The target is a glutathione S-transferase N-terminal domain-containing protein from Candidatus Paracaedibacteraceae.

Target sequence: MKKFILGAFALSMISACDARRNQPLPQDTVVNSDKKEAEVVIYTSDLCSWCTSAKDILNEQKIAYREINVRGNKKLIDEMEAKTGKRTVPQIVINGEHIGSYLSLASESMSGDLDKRLGRDKKEA

Starting nanobody, numbered sequentially: QVQLVESGGGLVQAGGSLRLSCAASGFISDIKAMAWYRQAPGKEREWVAAIFTQGGYIKYADSVKGRFTISRDNAKNTVYLQMNSLKPEDTAVYYCYVQTRGSYWGQGTQVTVSA

Predicted starting complex, target first:
């Protein structure tokens, strides 16, 4: 019944049984940059000092991000709410997971949890 | 342009206490967070504690919870770190950090805890 379907999905993420299928391919770096770059999205608006401060954190940590400015755009605000449950800015989404607003971003940056979430692990090297 | 000046460091025996202060001056607008970091010789700088302006939310690194207390005086744009039950491994240069429209660091104050 349901086992089939689920298993298929899980297996597609897996490698589970193939401990060996490593990999990996690739190359160097170039852009292949095998390491999977995390997708960071920040929702902002104009005249938003908390948004500016959140972007400052991302820029200082050299984290690439995509900015969606929702000012005056009900459709974008509705999309932000669908993704985050919030209609206020800033909101930060990393790899599809809403992590919160400025406070969450700043806290994770200070504690090192942001680096772990991004797969970087060494912030203060 | 913001300048940060730390003070209150010094030499203390294990089990003792120190209180650090960091005064922010210059063009200060809209402080979002104030924090303390530390760096021991030969080690990477590590975060110690933070206080956020909105809500007064406070966080500590696990290694100092229960021993250190961060606080601030908003009227003076000053952040404090009360350090109690100090241990030799707390020996480090302690740096003040302020985030506003940008991030600013102090020059550091030495704390040395002798066994």
């Amino acid at each position: 019944m349901k086992k089939f379907i689920l298993g298929a999905f899980a297996l597609s993420m897996i490698s589970a049984c193939d401990a060996r299928r490593n990999q990996p391919l690739p190359q160097d770096t170039v852009v292949n940059s095998d390491k999977k770059e995390a997708e960071v999205v920040i929702y902002t608006s104009d005249l938003c000092s908390w948004c500016t401060s959140a972007k400052d954190i991302l820029n200082e940590q050299k984290i690439a991000y995509r900015e969606i400015n929702v000012r005056g755009n009900k459709k974008l605000i509705d999309e932000m709410e669908a993704k985050t449950g919030k209609r206020t800015v800033p909101q930060i989404v990393i790899n599809g997971e809403h992590i919160g607003s400025y406070l969450s971003l700043a806290s994770e940056s200070m504690s090192g949890d942001l680096d772990k979430r991004l797969g970087r692990d060494k912030k203060e090297a | 342009q913001v300048q940060l000046v730390e003070s209150g460091g010094g030499l203390v025996q294990a089990g003792g206490s120190l209180r650090l202060s960091c005064a922010a001056s210059g063009f200060i607008s809209d402080i979002k967070a104030m924090a303390w970091y530390r760096q021991a010789p030969g080690k990477e700088r590590e975060w110690v504690a933070a206080i956020f302006t909105q809500g007064g939310y406070i966080k500590y690194a696990d290694s100092v919870k229960g021993r250190f207390t961060i606080s601030r005086d908003n009227a003076k744009n000053t952040v404090y770190l009360q350090m109690n039950s100090l241990k030799p491994e707390d020996t480090a240069v302690y740096y003040c950090y302020v985030q506003t429209r940008g991030s600013y660091w102090g020059q550091g104050t030495q704390v040395t805890v002798s066994a």

Every structure and binding outcome described here was predicted by computation, and none was measured.

## Trial 1: F52W

The starting nanobody was the first reference, the best design so far against which a mutation was judged. Its CDR2 residue F52, which rested on the target's helical L103, A106 and M110, became tryptophan.

The mutation was predicted to destabilize the complex. W52 reached further, to target S107 and Y102, hydrogen bonding with the latter, and binder Q54 gained a hydrogen bond to target W50. However, binder K32 and Q99 stopped packing against Y102, and Q99 lost its bond to the target's S53 backbone. The larger ring probably made its contacts at its neighbours' expense.

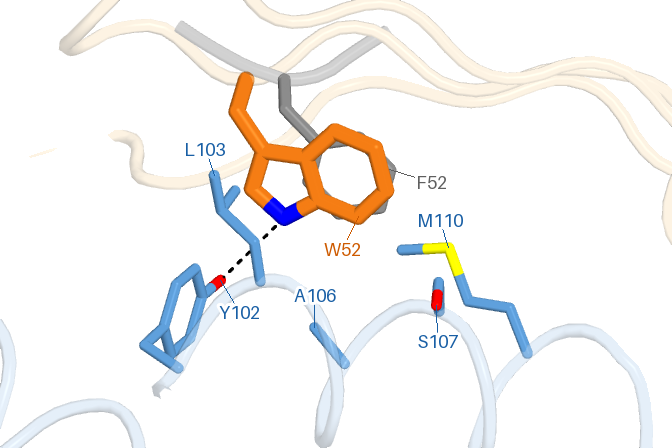
F52W with target Y102, L103, A106, S107 and M110, showing the old side chain in gray, the new one in orange and the target in blue. Each close-up shows one of several predicted models, with close polar atoms joined by dashes; some don't hold up in repeat predictions, and the text doesn't count them.

## Trial 2: T100S

In the binder's CDR3, T100 hydrogen bonded through its backbone to target S53. Serine kept the hydroxyl and removed a methyl group.

This was a predicted gain, and T100S entered the reference. The contacts did not explain it: S100 only grazed target S53 and D56, while hydrogen bonds from binder D30 to target S49 and from binder Q99 to the S53 backbone disappeared.

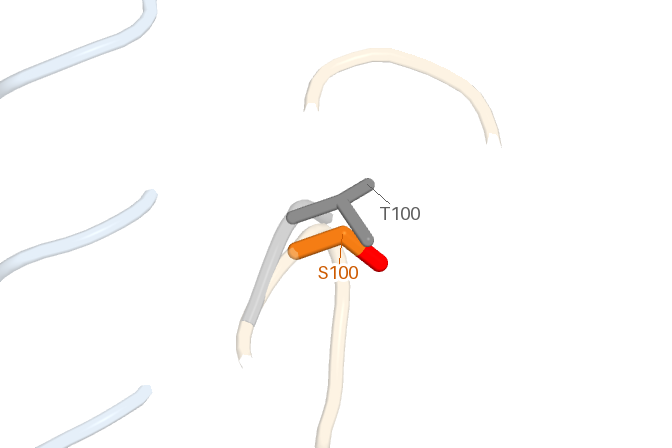
T100S, with no target residue near enough to be drawn.

## Trial 3: K32N

The binder's K32, in CDR1, hydrogen bonded to target S49 and lay against W50, S53 and Y102. It was replaced by the shorter, neutral asparagine.

Predicted stability was essentially unchanged, so lysine stayed. N32 still touched target W50 and Y102 and hydrogen bonded to S53 instead of S49. A polar group able to reach either serine apparently sufficed, even without a charge.

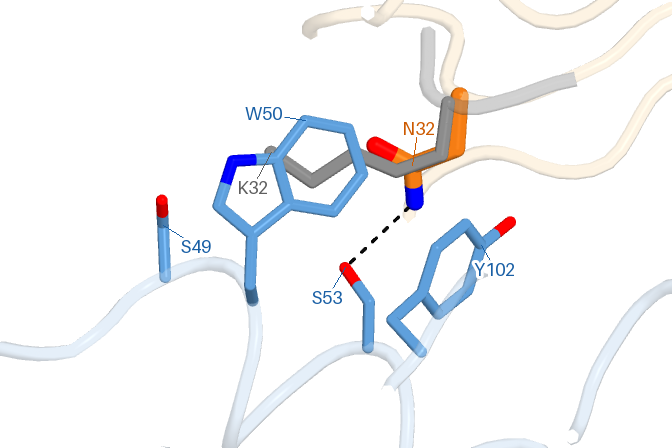
K32N beside target S49, W50, S53 and Y102.

## Trial 4: Q54L

Binder Q54, a CDR2 residue leaning on target W50, was changed to nonpolar leucine.

The prediction hardly moved, and the reference kept glutamine. L54 lay against the same tryptophan, suggesting that this contact needed no amide and earned nothing from extra hydrophobicity.

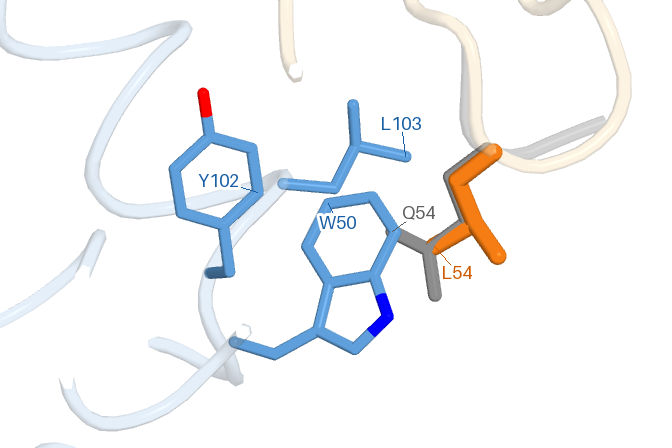
Q54L near target W50, Y102 and L103.

## Trial 5: K32V

Valine replaced binder K32, the hydrogen bond partner of target S49 and a neighbour of W50, S53 and Y102.

The result was a large predicted loss. No reliable binding arrangement emerged, so new contacts could not be assigned. Unlike lysine and asparagine, the short, branched valine cannot hydrogen bond through its side chain, which may have left the target's serines without a partner.

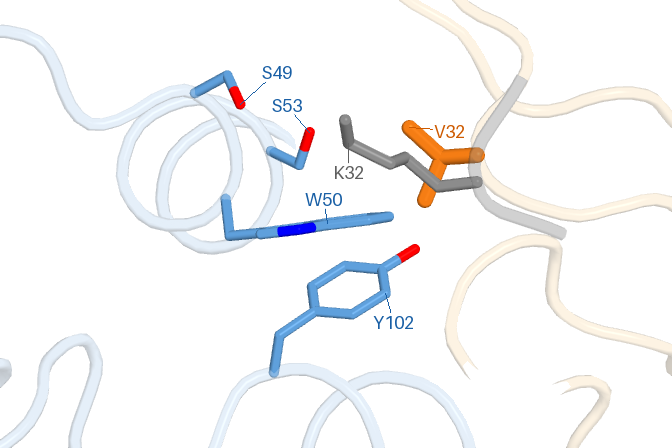
K32V with target S49, W50, S53 and Y102.

## Trial 6: F52E

Binder F52, now touching target Y102 as well as L103, A106 and M110, was exchanged for glutamate.

This was predicted to destabilize the complex severely, and the nanobody could not be placed on the target with confidence. Removing the ring and bringing a carboxylate to a largely nonpolar surface probably sacrificed packing while adding the cost of stripping water from a charge.

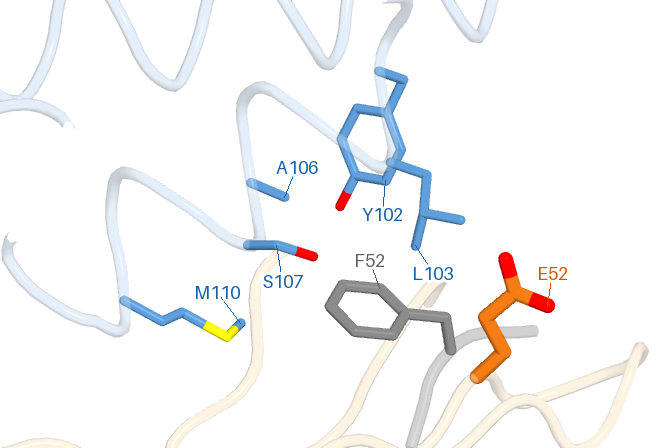
F52E laid onto the reference's pose, with target Y102, L103, A106, S107 and M110.

## Trial 7: Y57V

The binder's CDR2 residue Y57 packed against target L103. Valine put a small aliphatic group in place of its ring.

The change was predicted to stabilize the complex, and the reference became Y57V/T100S. V57 kept the L103 contact, although a salt bridge between binder R101 and target D56 was lost. A compact side chain may have fitted the leucine more easily, but the contacts alone did not account for the gain.

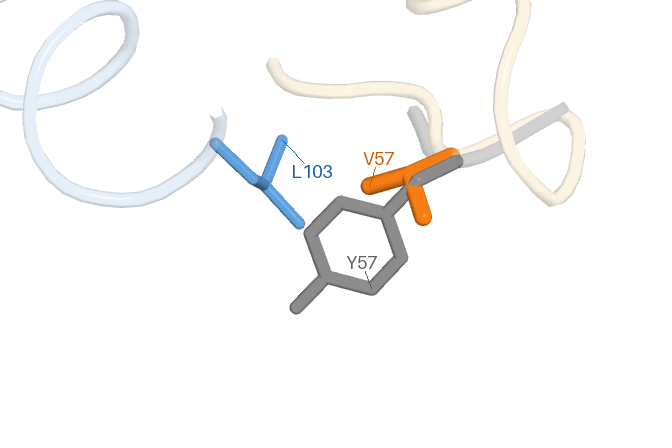
Y57V next to target L103.

## Trial 8: S103F

In CDR3, binder S103 hydrogen bonded to target E60 through both its backbone and its side chain. It was mutated to phenylalanine.

A predicted gain followed, making Y57V/T100S/S103F the reference. F103 gave up the hydrogen bonds and lay along the target helix over D56, I57 and E60. Covering the isoleucine and the carbon portions of the acidic side chains was probably worth more than polar bonds that water could also supply.

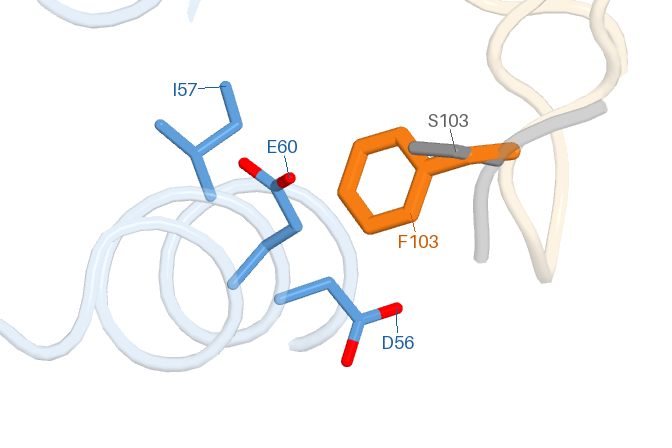
S103F with target D56, I57 and E60.

## Trial 9: V57Y

Binder V57, in contact with target L103, was returned to tyrosine, this time with F103 present in the binder.

The reversal brought a predicted loss, and valine was retained. Y57 touched L103 as before, but the binder's framework residue E44 lost contact with K122 in a target loop. Valine was thus favored in both backgrounds, which suggested that the ring's bulk was unhelpful here.

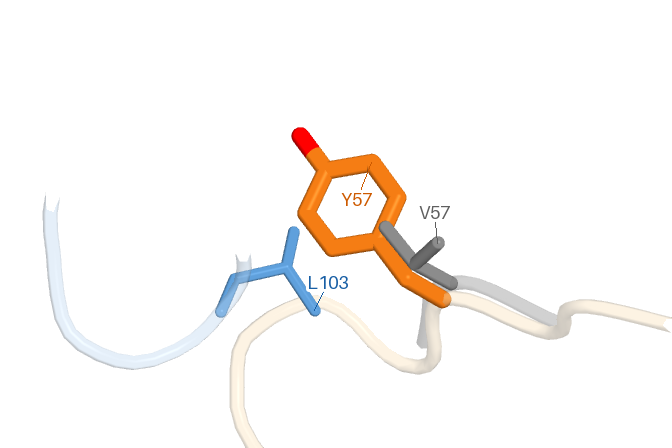
V57Y next to target L103.

## Trial 10: Y97P

Proline replaced binder Y97, which packed against target M110 from the base of CDR3.

The mutation was predicted to destabilize the complex. P97 made no lasting contact with the target, binder A35 came away from M110, and binder F52 came away from target S107. The tyrosine probably formed part of an enclosure around the methionine, though proline may also have distorted the backbone.

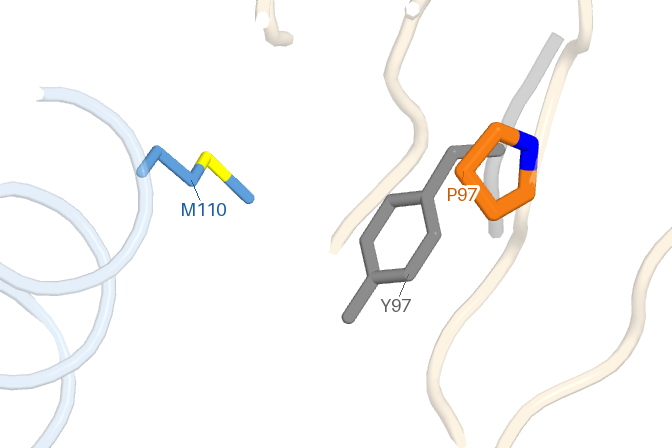
Y97P beside target M110.

## Trial 11: Q99R

The binder's Q99, in CDR3, hydrogen bonded to target Y102 and the S53 backbone, and packed against I57 and Y102. It became the longer, positively charged arginine.

The predicted loss was large. R99 kept the I57 contact and formed a salt bridge with target E60, but abandoned S53 and Y102. Binder S100 also lost its backbone bond to S53, and binder K32 and E44 stopped packing against target S49 and K122, respectively. The salt bridge seemed a poor substitute for an amide linking separate target helices.

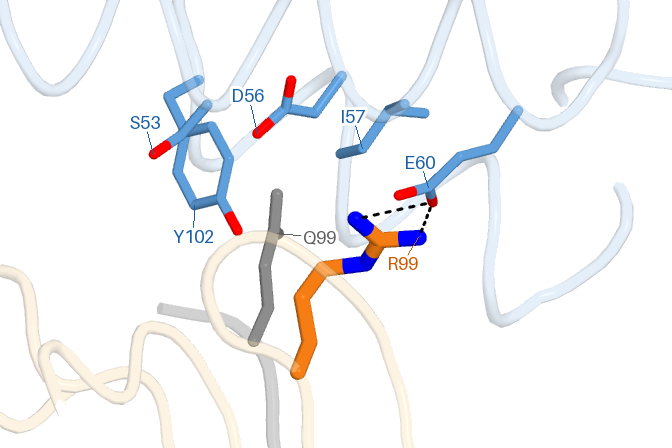
Q99R among target S53, D56, I57, E60 and Y102.

## Trial 12: F103H

Binder F103, lying over target D56, I57 and E60, was changed to histidine, a smaller and more polar ring.

This gave a predicted loss, so phenylalanine remained. H103 still packed against D56 and E60 and added hydrogen bonds to the D56 backbone and to E60, but it no longer reached I57. As with serine, polar bonds appeared to count for less than nonpolar cover that included the isoleucine.

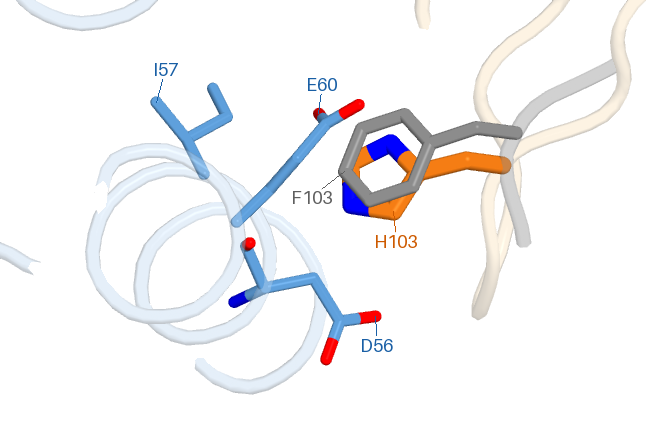
F103H with target D56, I57 and E60.

## Trial 13: F52S

In the reference, binder F52 covered target L103, A106, S107 and M110. It was cut down to serine.

The complex was predicted to be strongly destabilized. S52 merely brushed target W50 and L103. Binder K59 and E44 lost target S107 and K122, respectively, and binder S100 lost its bond to target S53. Even without a charge, removing the ring seemed to loosen the interface well beyond this position.

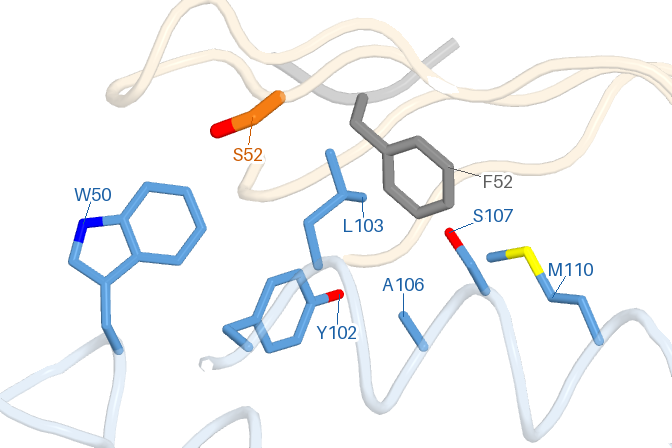
F52S with target W50, Y102, L103, A106, S107 and M110.

## Trial 14: S100Y

Binder S100, whose backbone hydrogen bonded to target S53 in the current reference, was enlarged to tyrosine.

The outcome was a predicted loss. Y100 found no consistent partner on the target, binder Q99 slipped off target I57, and binder E44 left target K122. With serine also preferred to threonine, a small side chain may have let this stretch of CDR3 settle most easily against the helix.

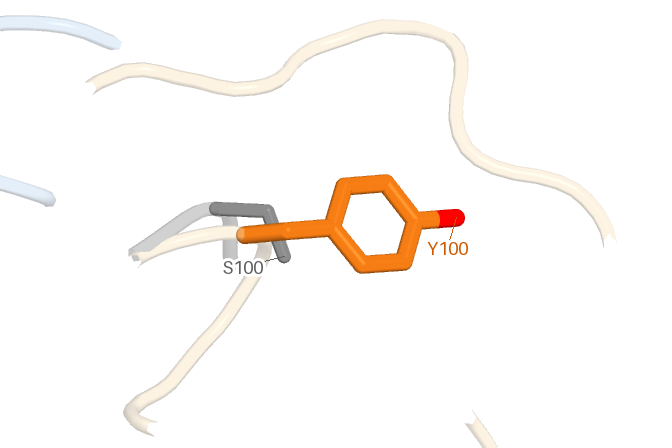
S100Y, with no target residue within drawing range.

## Trial 15: Q99L

Leucine replaced binder Q99, which packed against target I57 and Y102 and hydrogen bonded to Y102 and the S53 backbone.

This was predicted to destabilize the complex greatly, and no dependable model of the bound state was obtained. Leucine is close to glutamine in size but cannot form those bonds. Together with the arginine result, this suggested that the site needed both the amide's chemistry and its reach.

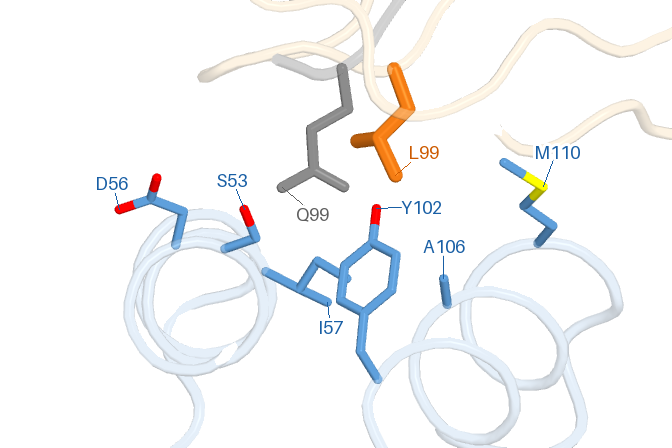
Q99L among target S53, D56, I57, Y102, A106 and M110.

## Trial 16: Q54E

Binder Q54, resting on target W50, was converted to glutamate, which has a similar shape and a negative charge.

No appreciable change was predicted, and the mutation was not carried forward. E54 touched target L103 instead of W50, while binder K32 gained a hydrogen bond to target S53. The position was probably exposed enough to keep a charge in contact with water.

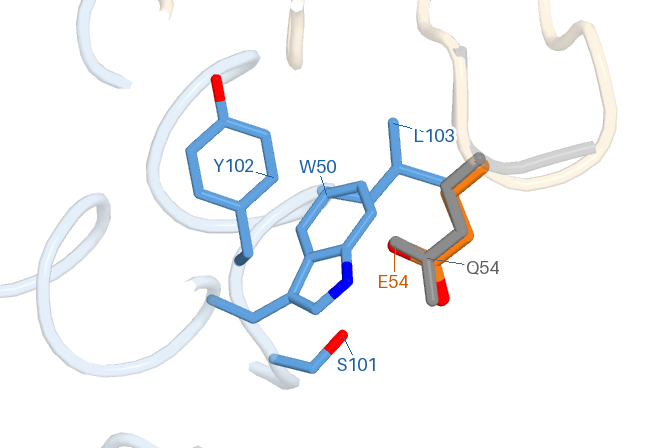
Q54E near target W50, S101, Y102 and L103.

## Trial 17: Q54I

The same binder glutamine, Q54 beside target W50, was replaced by branched, nonpolar isoleucine.

The effect was predicted to be roughly neutral, leaving the reference as it was. I54 preserved the W50 contact, although binder E44 drifted from target K122. Like leucine and glutamate, isoleucine pointed to a permissive position.

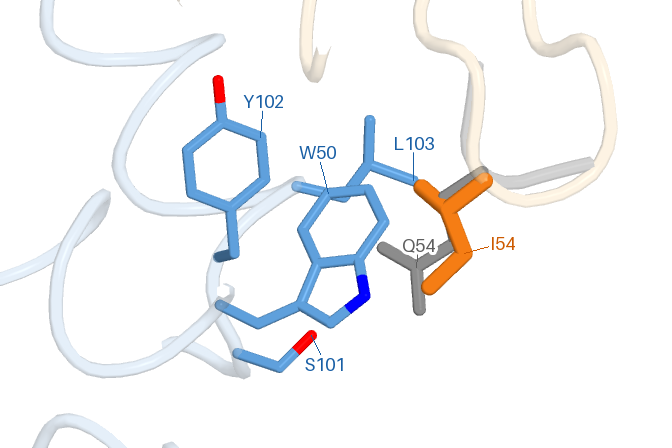
Q54I near target W50, S101, Y102 and L103.

## Trial 18: F52H

Histidine was substituted for binder F52, the ring covering target L103, A106, S107 and M110.

A large predicted loss resulted, with no trustworthy placement of the nanobody. Aromatic character alone was apparently insufficient. Across the substitutions at this position, the patch seemed to need a nonpolar ring of phenylalanine's size, with tryptophan the least damaging alternative.

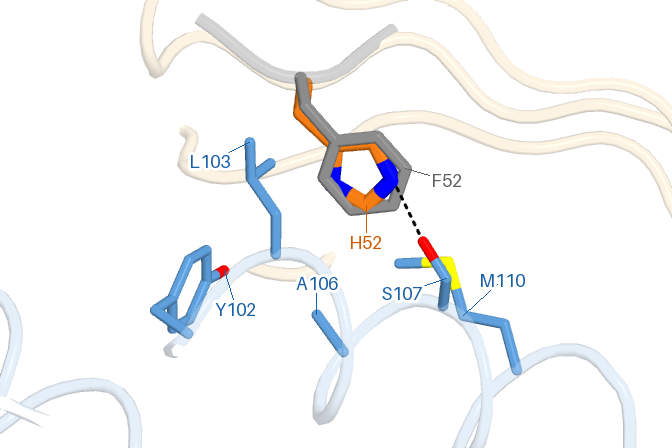
F52H with target Y102, L103, A106, S107 and M110.

## What the predictions favor

The best design was Y57V/T100S/S103F, a large predicted gain over the starting nanobody, with a confidently modelled interface.

Final sequence: QVQLVESGGGLVQAGGSLRLSCAASGFISDIKAMAWYRQAPGKEREWVAAIFTQGGVIKYADSVKGRFTISRDNAKNTVYLQMNSLKPEDTAVYYCYVQSRGFYWGQGTQVTVSA

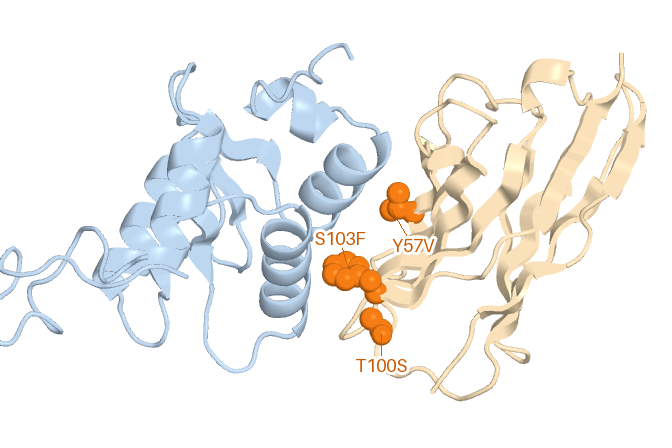
The final complex, with the target in pale blue, the binder in pale orange and the side chains that differ from the start as orange spheres.

The predictions favored nonpolar cover for the target helix bearing L103, A106, S107 and M110. Phenylalanine at binder position 52 was central, and larger, polar or charged replacements were all predicted losses. Binder Y97 helped surround M110, along with the untested A35, W47 and A50, and compact valine at binder position 57 suited L103 better than tyrosine.

Around target S49, S53 and Y102, the predictions favored well-placed hydrogen bonding groups: glutamine at binder position 99, and lysine or asparagine at 32. Further along the target helix bearing S53, they favored a small serine at binder position 100 and phenylalanine at 103, covering target D56, I57 and E60. Binder position 54 tolerated every residue tried without benefiting from any. Binder E44 formed a salt bridge with target K122 in the final model, but their contact could lapse at little predicted cost.

On these predictions, a binder should avoid aliphatic residues at its positions 32 and 99, proline at 97, and bulk at 57 and 100. It should also avoid chasing the target's D56 and E60 with hydrogen bonds or salt bridges when that sacrifices packing on I57 or the bonds to S53 and Y102.